# Varying a minibinder against a VapC family toxin

The target is a bacterial VapC family toxin from a type II toxin-antitoxin system.

Target sequence: MYNLRYLLDTHALLWLIDDSTLLGTAVKEVYLDEDNIIFLSMASIWEIAIKKSGKKLQIPGSLSEFVTNHVRGNKIDLMPIELNHLYQLENLMFNHKDPFDRLIISQAIAENIPVLSKDKAFDDYPVERVW

Starting binder sequence: GELVVTARYVALDGSLVEEPILTIDVDDLELDDVVARVQGAIEAADAARPDAGAFRFRIAATVNGKRRRSAIRPIDPSNIARVREHLRDLLR

Here is the predicted structure of the unmutated complex.
């Protein structure tokens, strides 16, 4: 049996841990299957840290507690940023996406894995989007 | 299939504890009965550990050889009430 790999964007993570009805049904199905490997980019951790620091986002506890309890505790693996991801980003078609999304897209392309995201703008790139 | 409910909490000494609080075979049970057992186990586990911090639960099931799980949830009346919804997803 193959373990399929998926990359969450930041909002999809937040809806997943909050058990939100806004979470896409396909994403819910992907997460429910324990054989699937679910990644979260360090770019998402960076985005959360910036928004918490600027008081634009509240998370349960410190960032360290959030990662331990809600990311790792939900069996979501952190994907570090590697040079090949940045090489992909350098060549990524420019559009109006924010820098966190552009890095997440670049990682998904470089790793050849789908992204779990509500944002249809991801469809402008050579990446499969699941929602 | 087998269903497991796992509690996760912070003990008085600050350590993170993760332990099963219910393990049942659901093959011959109606959904209502499974819901009642799960809700009861969560409530009993919480009541037994009044000094625990950050008490949370997770439900996992193996159905037709596939392992499925819910996300970990804090204990509160809304999350306990939603156990039926989670079980429908897990046992489908």
């Amino acid at each position: 049996m193959y373990n399929l790999r998926y990359l969450l964007d930041t909002h999809a993570l937040l809806w997943l841990i909050d058990d939100s009805t806004l979470l896409g049904t396909a994403v819910k199905e992907v997460y429910l299957d324990e054989d699937n490997i679910i990644f979260l980019s360090m770019a998402s951790i960076w985005e959360i840290a910036i928004k918490k620091s600027g008081k634009k986002l509240q998370i349960p506890g410190s960032l360290s507690e959030f990662v331990t309890n809600h990311v790792r505790g939900n069996k979501i693996d952190l994907m570090p940023i590697e040079l090949n991801h940045l090489y992909q980003l350098e060549n990524l078609m420019f559009n109006h996406k924010d820098p966190f999304d552009r890095l997440i897209i670049s990682q998904a392309i470089a790793e050849n894995i789908p992204v779990l995201s509500k944002d249809k703008a991801f469809d402008d790139y050579p990446v499969e989007r699941v929602w | 299939g087998e269903l497991v409910v796992t509690a996760r909490y912070v003990a008085l000494d600050g350590s993170l504890v993760e332990e099963p609080i219910l393990t049942i075979d659901v093959d011959d049970l109606e959904l209502d009965d499974v819901v009642a057992r799960v809700q009861g186990a969560i409530e009993a586990a919480d009541a037994a550990r009044p000094d625990a911090g950050a008490f949370r639960f997770r439900i996992a099931a193996t159905v037709n050889g596939k392992r499925r799980r819910s996300a970990i949830r804090p204990i509160d009346p809304s999350n306990i009430a939603r156990v039926r919804e989670h079980l429908r997803d897990l046992l489908r």

All structures and changes in binding described here are computed predictions, not measurements.

## 1. R56N

Binder Arg56, on strand 3, only grazes target His70. What happens when it becomes a shorter, neutral asparagine?

Prediction: Predicted affinity rises, and R56N enters the running best. Asn56 makes no lasting contact with the target, so no new interaction explains the gain. Shedding an unpaired positive charge may help.

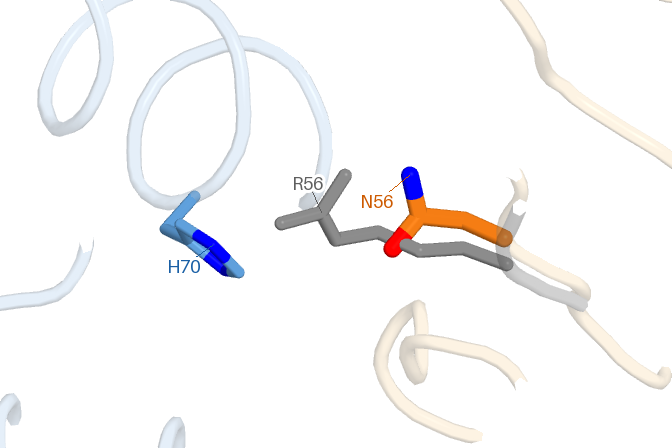
R56N beside target His70, with the old side chain in gray, the new one in orange and the target in blue. In every panel, a dashed line is a polar contact in that particular model; the discussion ignores those that don't recur across predictions.

## 2. R69D

On strand 4, binder Arg69 lies against target Tyr31 and Glu34, hydrogen-bonds to Tyr31's backbone and pairs backbone to backbone with target Leu32. What does reversing its charge do?

Prediction: Modelled affinity falls steeply, so Arg69 stays. The design cannot be placed reliably on the target. Aspartate probably fails to replace arginine's reach and hydrogen-bond donors, and target Glu34 may repel it.

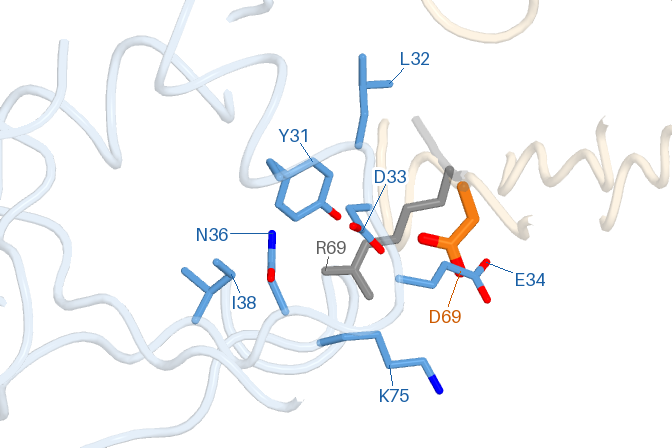
R69D laid onto the earlier design's pose, among target residues including Tyr31, Leu32 and Glu34.

## 3. A60T

Binder Ala60, on strand 3, brushes target Glu34. How does the larger, polar threonine compare?

Prediction: The mutation raises predicted affinity and is carried forward. Thr60 still only brushes Glu34, so the contacts leave this unexplained. Threonine's general preference for strands might steady the binder's sheet.

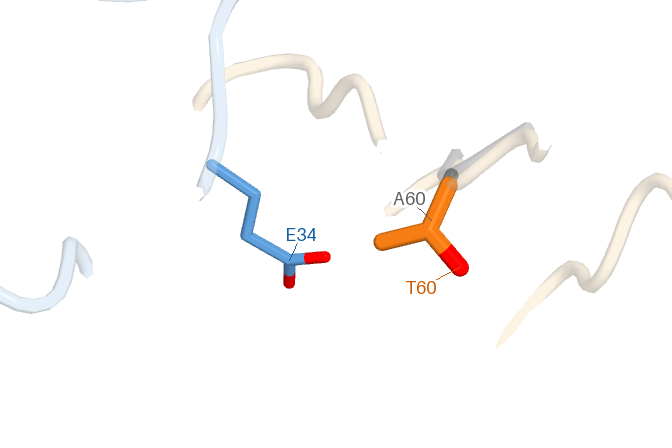
A60T with target Glu34.

## 4. R67A

Binder Arg67, on strand 4, forms salt bridges with target Glu34 and Asp35, and its backbone hydrogen-bonds to that of Glu34. What follows from trimming it to alanine?

Prediction: A large fall in predicted affinity follows, and Arg67 is retained. Ala67 keeps the backbone bond and rests against Glu34, but both salt bridges vanish.

Elsewhere, binder Lys66 and Arg68 gain salt bridges to target Asp33 and Glu29, respectively, and binder His86 settles against target Asp19. Binder Ile72, Arg73 and Asp89 lose contacts with target Asn74, Leu16 and Leu32, respectively. The gains apparently cannot make up for these losses and the missing charge beside the acidic loop.

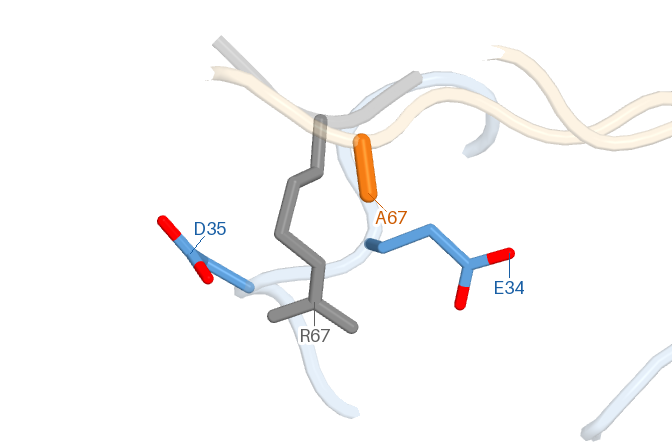
R67A with target Glu34 and Asp35.

## 5. R68V

Binder Arg68, also on strand 4, leans on target Leu32. How does a hydrophobic valine fare beside that leucine?

Prediction: Computed affinity falls sharply, and the running best keeps Arg68. No dependable bound arrangement emerges. Arginine's long carbon stem may reach Leu32 where a short, branched side chain cannot.

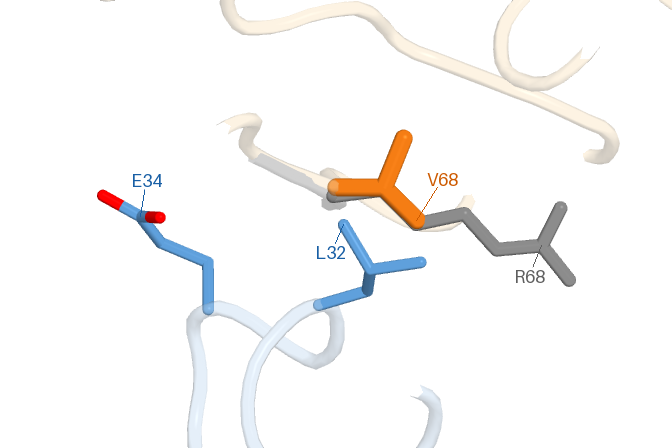
R68V near target Leu32 and Glu34.

## 6. R69K

In the running best, binder Arg69 retains its contacts with target Tyr31, Leu32 and Glu34 and also hydrogen-bonds to the backbone of target Asn36. What if lysine takes its place?

Prediction: Predicted affinity falls a long way, and the mutation is set aside. The binder's position becomes uncertain. Since both lysine and aspartate do poorly, the site seems to need more than positive charge, probably arginine's flat guanidinium group, which can donate hydrogen bonds in several directions.

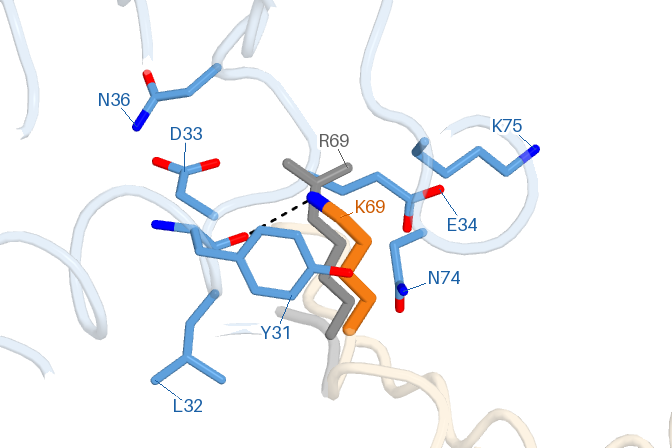
R69K among target residues including Tyr31, Leu32, Glu34 and Asn36.

## 7. R82A

From helix 2, binder Arg82 makes a salt bridge with target Asp19 and a hydrogen bond to its backbone. What is the effect of alanine here?

Prediction: The design suffers a large fall in modelled affinity, so Arg82 remains. There is no trustworthy complex to inspect, but alanine's side chain can make neither interaction. Arg82 plausibly anchors the helix to this target loop.

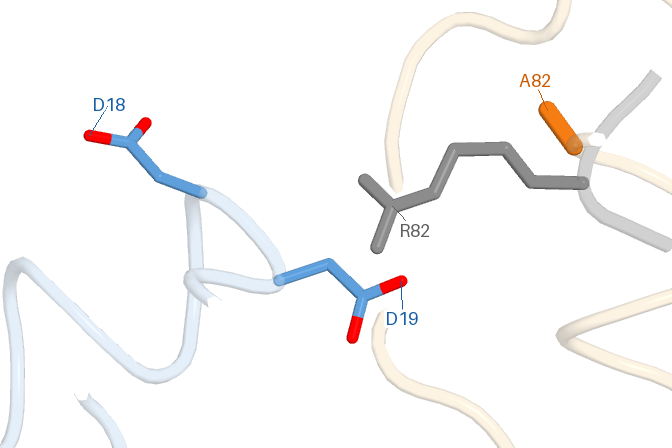
R82A beside target Asp18 and Asp19.

## 8. A71P

Binder Ala71 sits in the loop after strand 4, against target Tyr31. What does proline do in this spot?

Prediction: Predicted affinity rises, and A71P joins R56N and A60T in the running best. Pro71 still meets Tyr31, while binder Arg73 loses a hydrogen bond to the backbone of target Leu16. Proline restricts the backbone and may hold the loop in a suitable shape while offering the tyrosine a compact nonpolar ring.

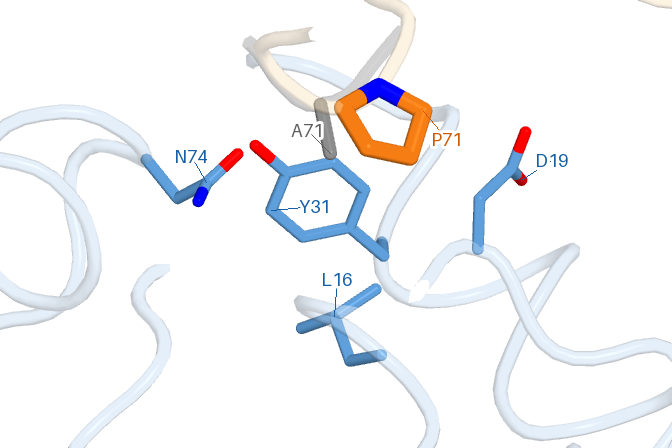
A71P with target Leu16, Asp19, Tyr31 and Asn74.

## 9. R68N

Back at binder Arg68, which rests on target Leu32, how does a polar asparagine perform?

Prediction: Expected affinity falls heavily, leaving the running best as it is. The design finds no convincing placement on the target. Valine and asparagine differ in polarity but are both short and neutral, suggesting that length, positive charge or both matter here.

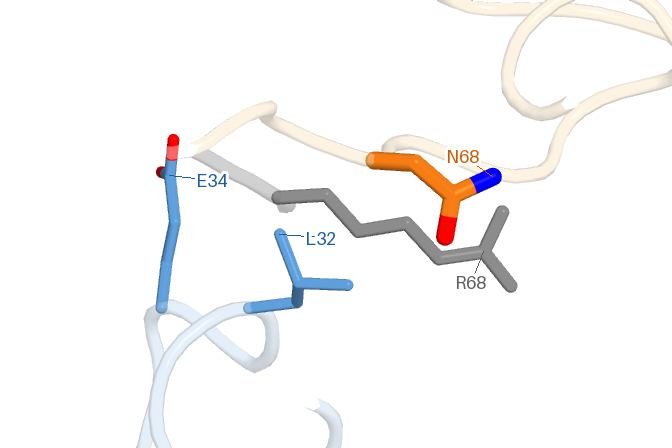
R68N near target Leu32 and Glu34.

## 10. R8L

In the running best, Arg8 on binder strand 1 hydrogen-bonds to the backbone of target Thr68. What comes of exchanging it for leucine?

Prediction: The exchange raises predicted affinity, making this design the running best. Leu8 merely skims target Gly73. However, binder Val10 and Leu16 now press against target Thr68, and binder Glu18 gains a salt bridge with target Lys75, while binder Arg82 loses its hydrogen bond to the backbone of target Asp19. The benefit looks indirect: removing arginine may let strands 1 and 2 settle against the target.

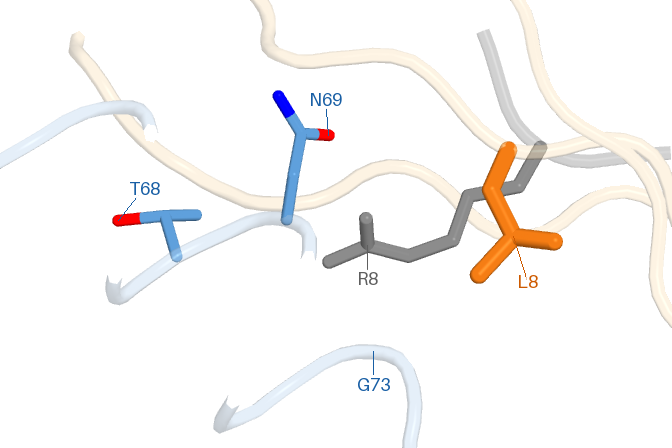
R8L with target Thr68, Asn69 and Gly73.

## 11. P71I

Binder Pro71 now nestles against target Leu16 and Tyr31. What changes with isoleucine?

Prediction: Predicted affinity holds about level, and Pro71 is kept. Ile71 touches the same residues plus target Ile17, Asp19 and Asn74, while binder His86 loses its hydrogen bond to Asp19. The wider contact may be offset by losing that bond and proline's rigidity.

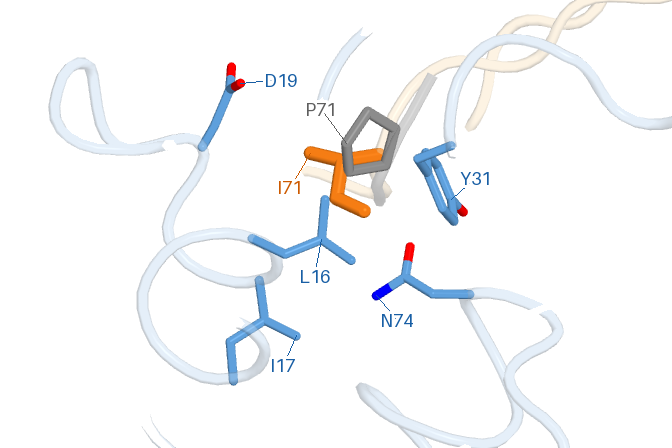
P71I among target Leu16, Ile17, Asp19, Tyr31 and Asn74.

## 12. R73M

Binder Arg73, in the same loop, lies against target Asp19. How does methionine, long but uncharged, compare?

Prediction: With methionine, computed affinity falls, so Arg73 stays. Met73 makes only glancing contact with Asp19. Arginine's positive charge probably helps draw it toward the aspartate, even without a steady salt bridge.

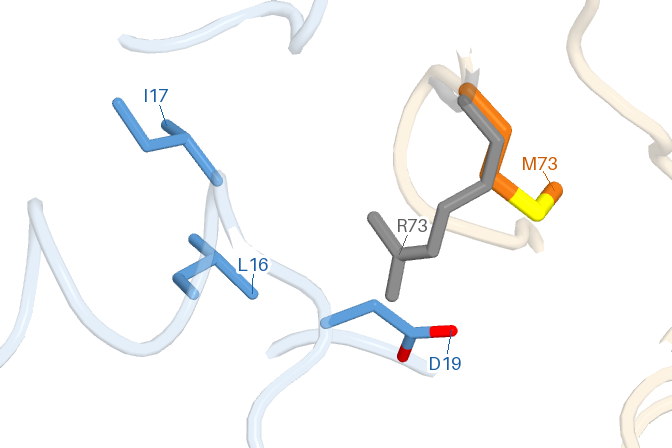
R73M near target Leu16, Ile17 and Asp19.

## 13. E30D

Binder Glu30 occupies a loop and has no persistent contact with the target. Does shortening it to aspartate matter?

Prediction: Modelled affinity is essentially unchanged, and the running best keeps Glu30. Asp30 makes no lasting contact either, and preserving the charge away from the interface presumably disturbs little.

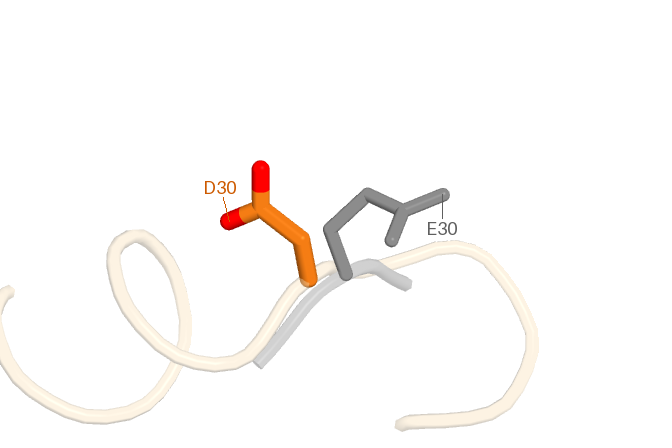
E30D, with no target residue near enough to be drawn.

## 14. V10L

Binder Val10, on strand 1, touches target Thr68. What does the larger leucine bring?

Prediction: There is no clear change in predicted affinity, and Val10 remains. Leu10 reaches target Glu65 and Asn69 as well as Thr68, and binder Arg67 gains packing against target Glu34, but binder Leu16 loses touch with Thr68. These changes may roughly cancel.

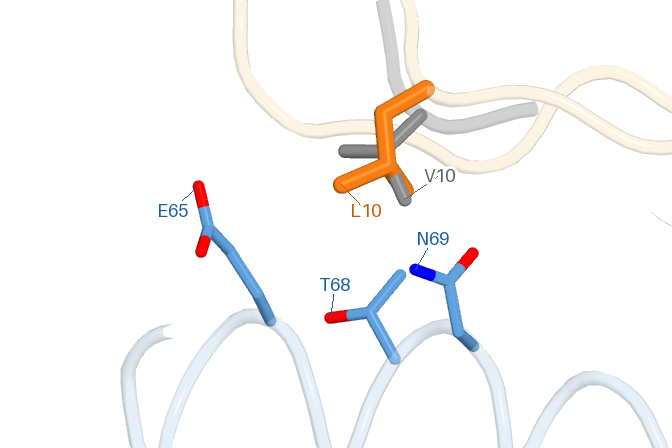
V10L with target Glu65, Thr68 and Asn69.

## 15. V10R

Suppose binder Val10, against target Thr68, becomes a charged arginine instead. What then?

Prediction: Expected affinity stays about where it is, and the mutation is not adopted. Arg10 hydrogen-bonds to target Ser64 and lies along Ser64, Glu65 and Thr68, while binder Ile72 gains contact with target Gly73. Valine, leucine and arginine all reach Thr68, and reaching further seems to add little.

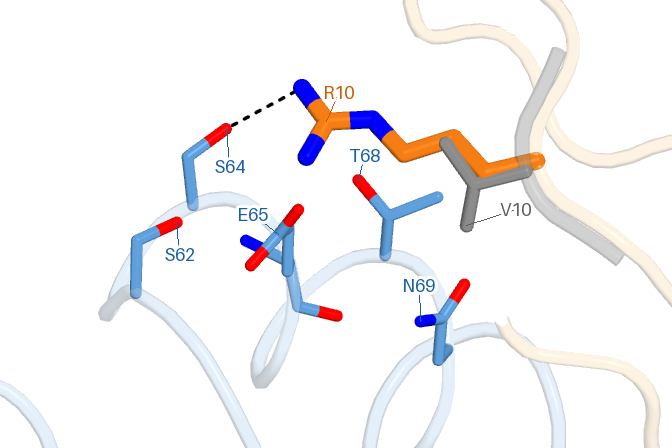
V10R beside target Ser62, Ser64, Glu65, Thr68 and Asn69.

## 16. S70N

Binder Ser70, on strand 4, makes only light contact with target Tyr31. How does the design respond to asparagine?

Prediction: Predicted affinity falls sharply, so Ser70 is kept. No reliable bound structure is found, and serine's faint contact does not explain so large an effect. Asparagine might crowd the site or distort the strand.

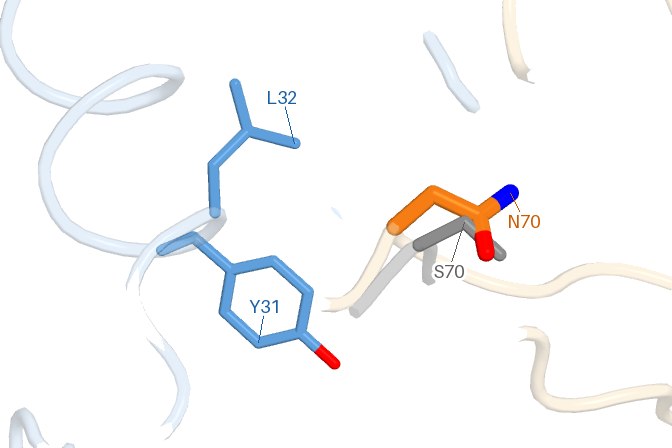
S70N with target Tyr31 and Leu32.

## 17. P71F

Binder Pro71 contacts target Leu16 and Tyr31. What happens with an aromatic phenylalanine there?

Prediction: Modelled affinity falls steeply, and Pro71 stays. Phe71 meets target Asn74 instead of Leu16 and Tyr31, and binder Asp89 loses its packing against target Leu32. A site that accommodates alanine, proline and isoleucine is probably too tight for the bulky aromatic ring.

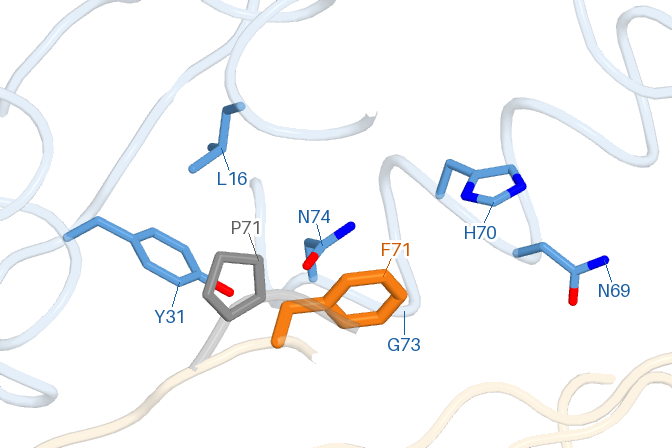
P71F among target residues including Leu16, Tyr31 and Asn74.

## What does this target want from a binder?

The best design overall combines R8L, R56N, A60T and A71P. Its predicted affinity is far above that of the start, and its interface is modelled with confidence.

Final binder sequence: GELVVTALYVALDGSLVEEPILTIDVDDLELDDVVARVQGAIEAADAARPDAGAFNFRITATVNGKRRRSPIRPIDPSNIARVREHLRDLLR

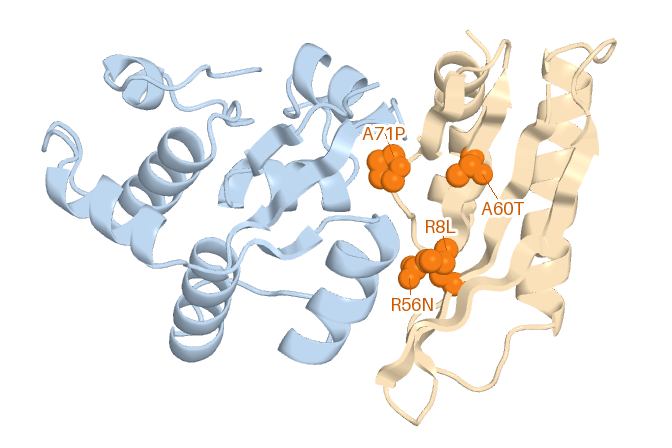
The whole final complex, with the target in pale blue, the binder in pale orange and the side chains that differ from the start as orange spheres.

The predictions favor a binder strand that pairs with the backbone of target Leu32 and Glu34 and carries arginines at positions 67 to 69. Arg67 complements target Glu34 and Asp35, Arg68 covers target Leu32, and Arg69 bonds to the backbones of target Tyr31 and Asn36. Around target Asp19, they favor positive side chains, supplied by binder Arg82 and Arg73.

Binder position 70 does better with serine than asparagine, and position 71 suits a medium-sized nonpolar residue, proline or isoleucine, against target Leu16 and Tyr31. Binder Leu8, Asn56 and Thr60 are preferred despite little direct contact, while positions 10 and 30 tolerate the substitutions tried.

The predictions argue against shortening or neutralizing the arginines at binder positions 67, 68, 69, 73 and 82, against even lysine at 69, and against added bulk at 70 or phenylalanine at 71. Touching more target residues does not by itself raise predicted affinity.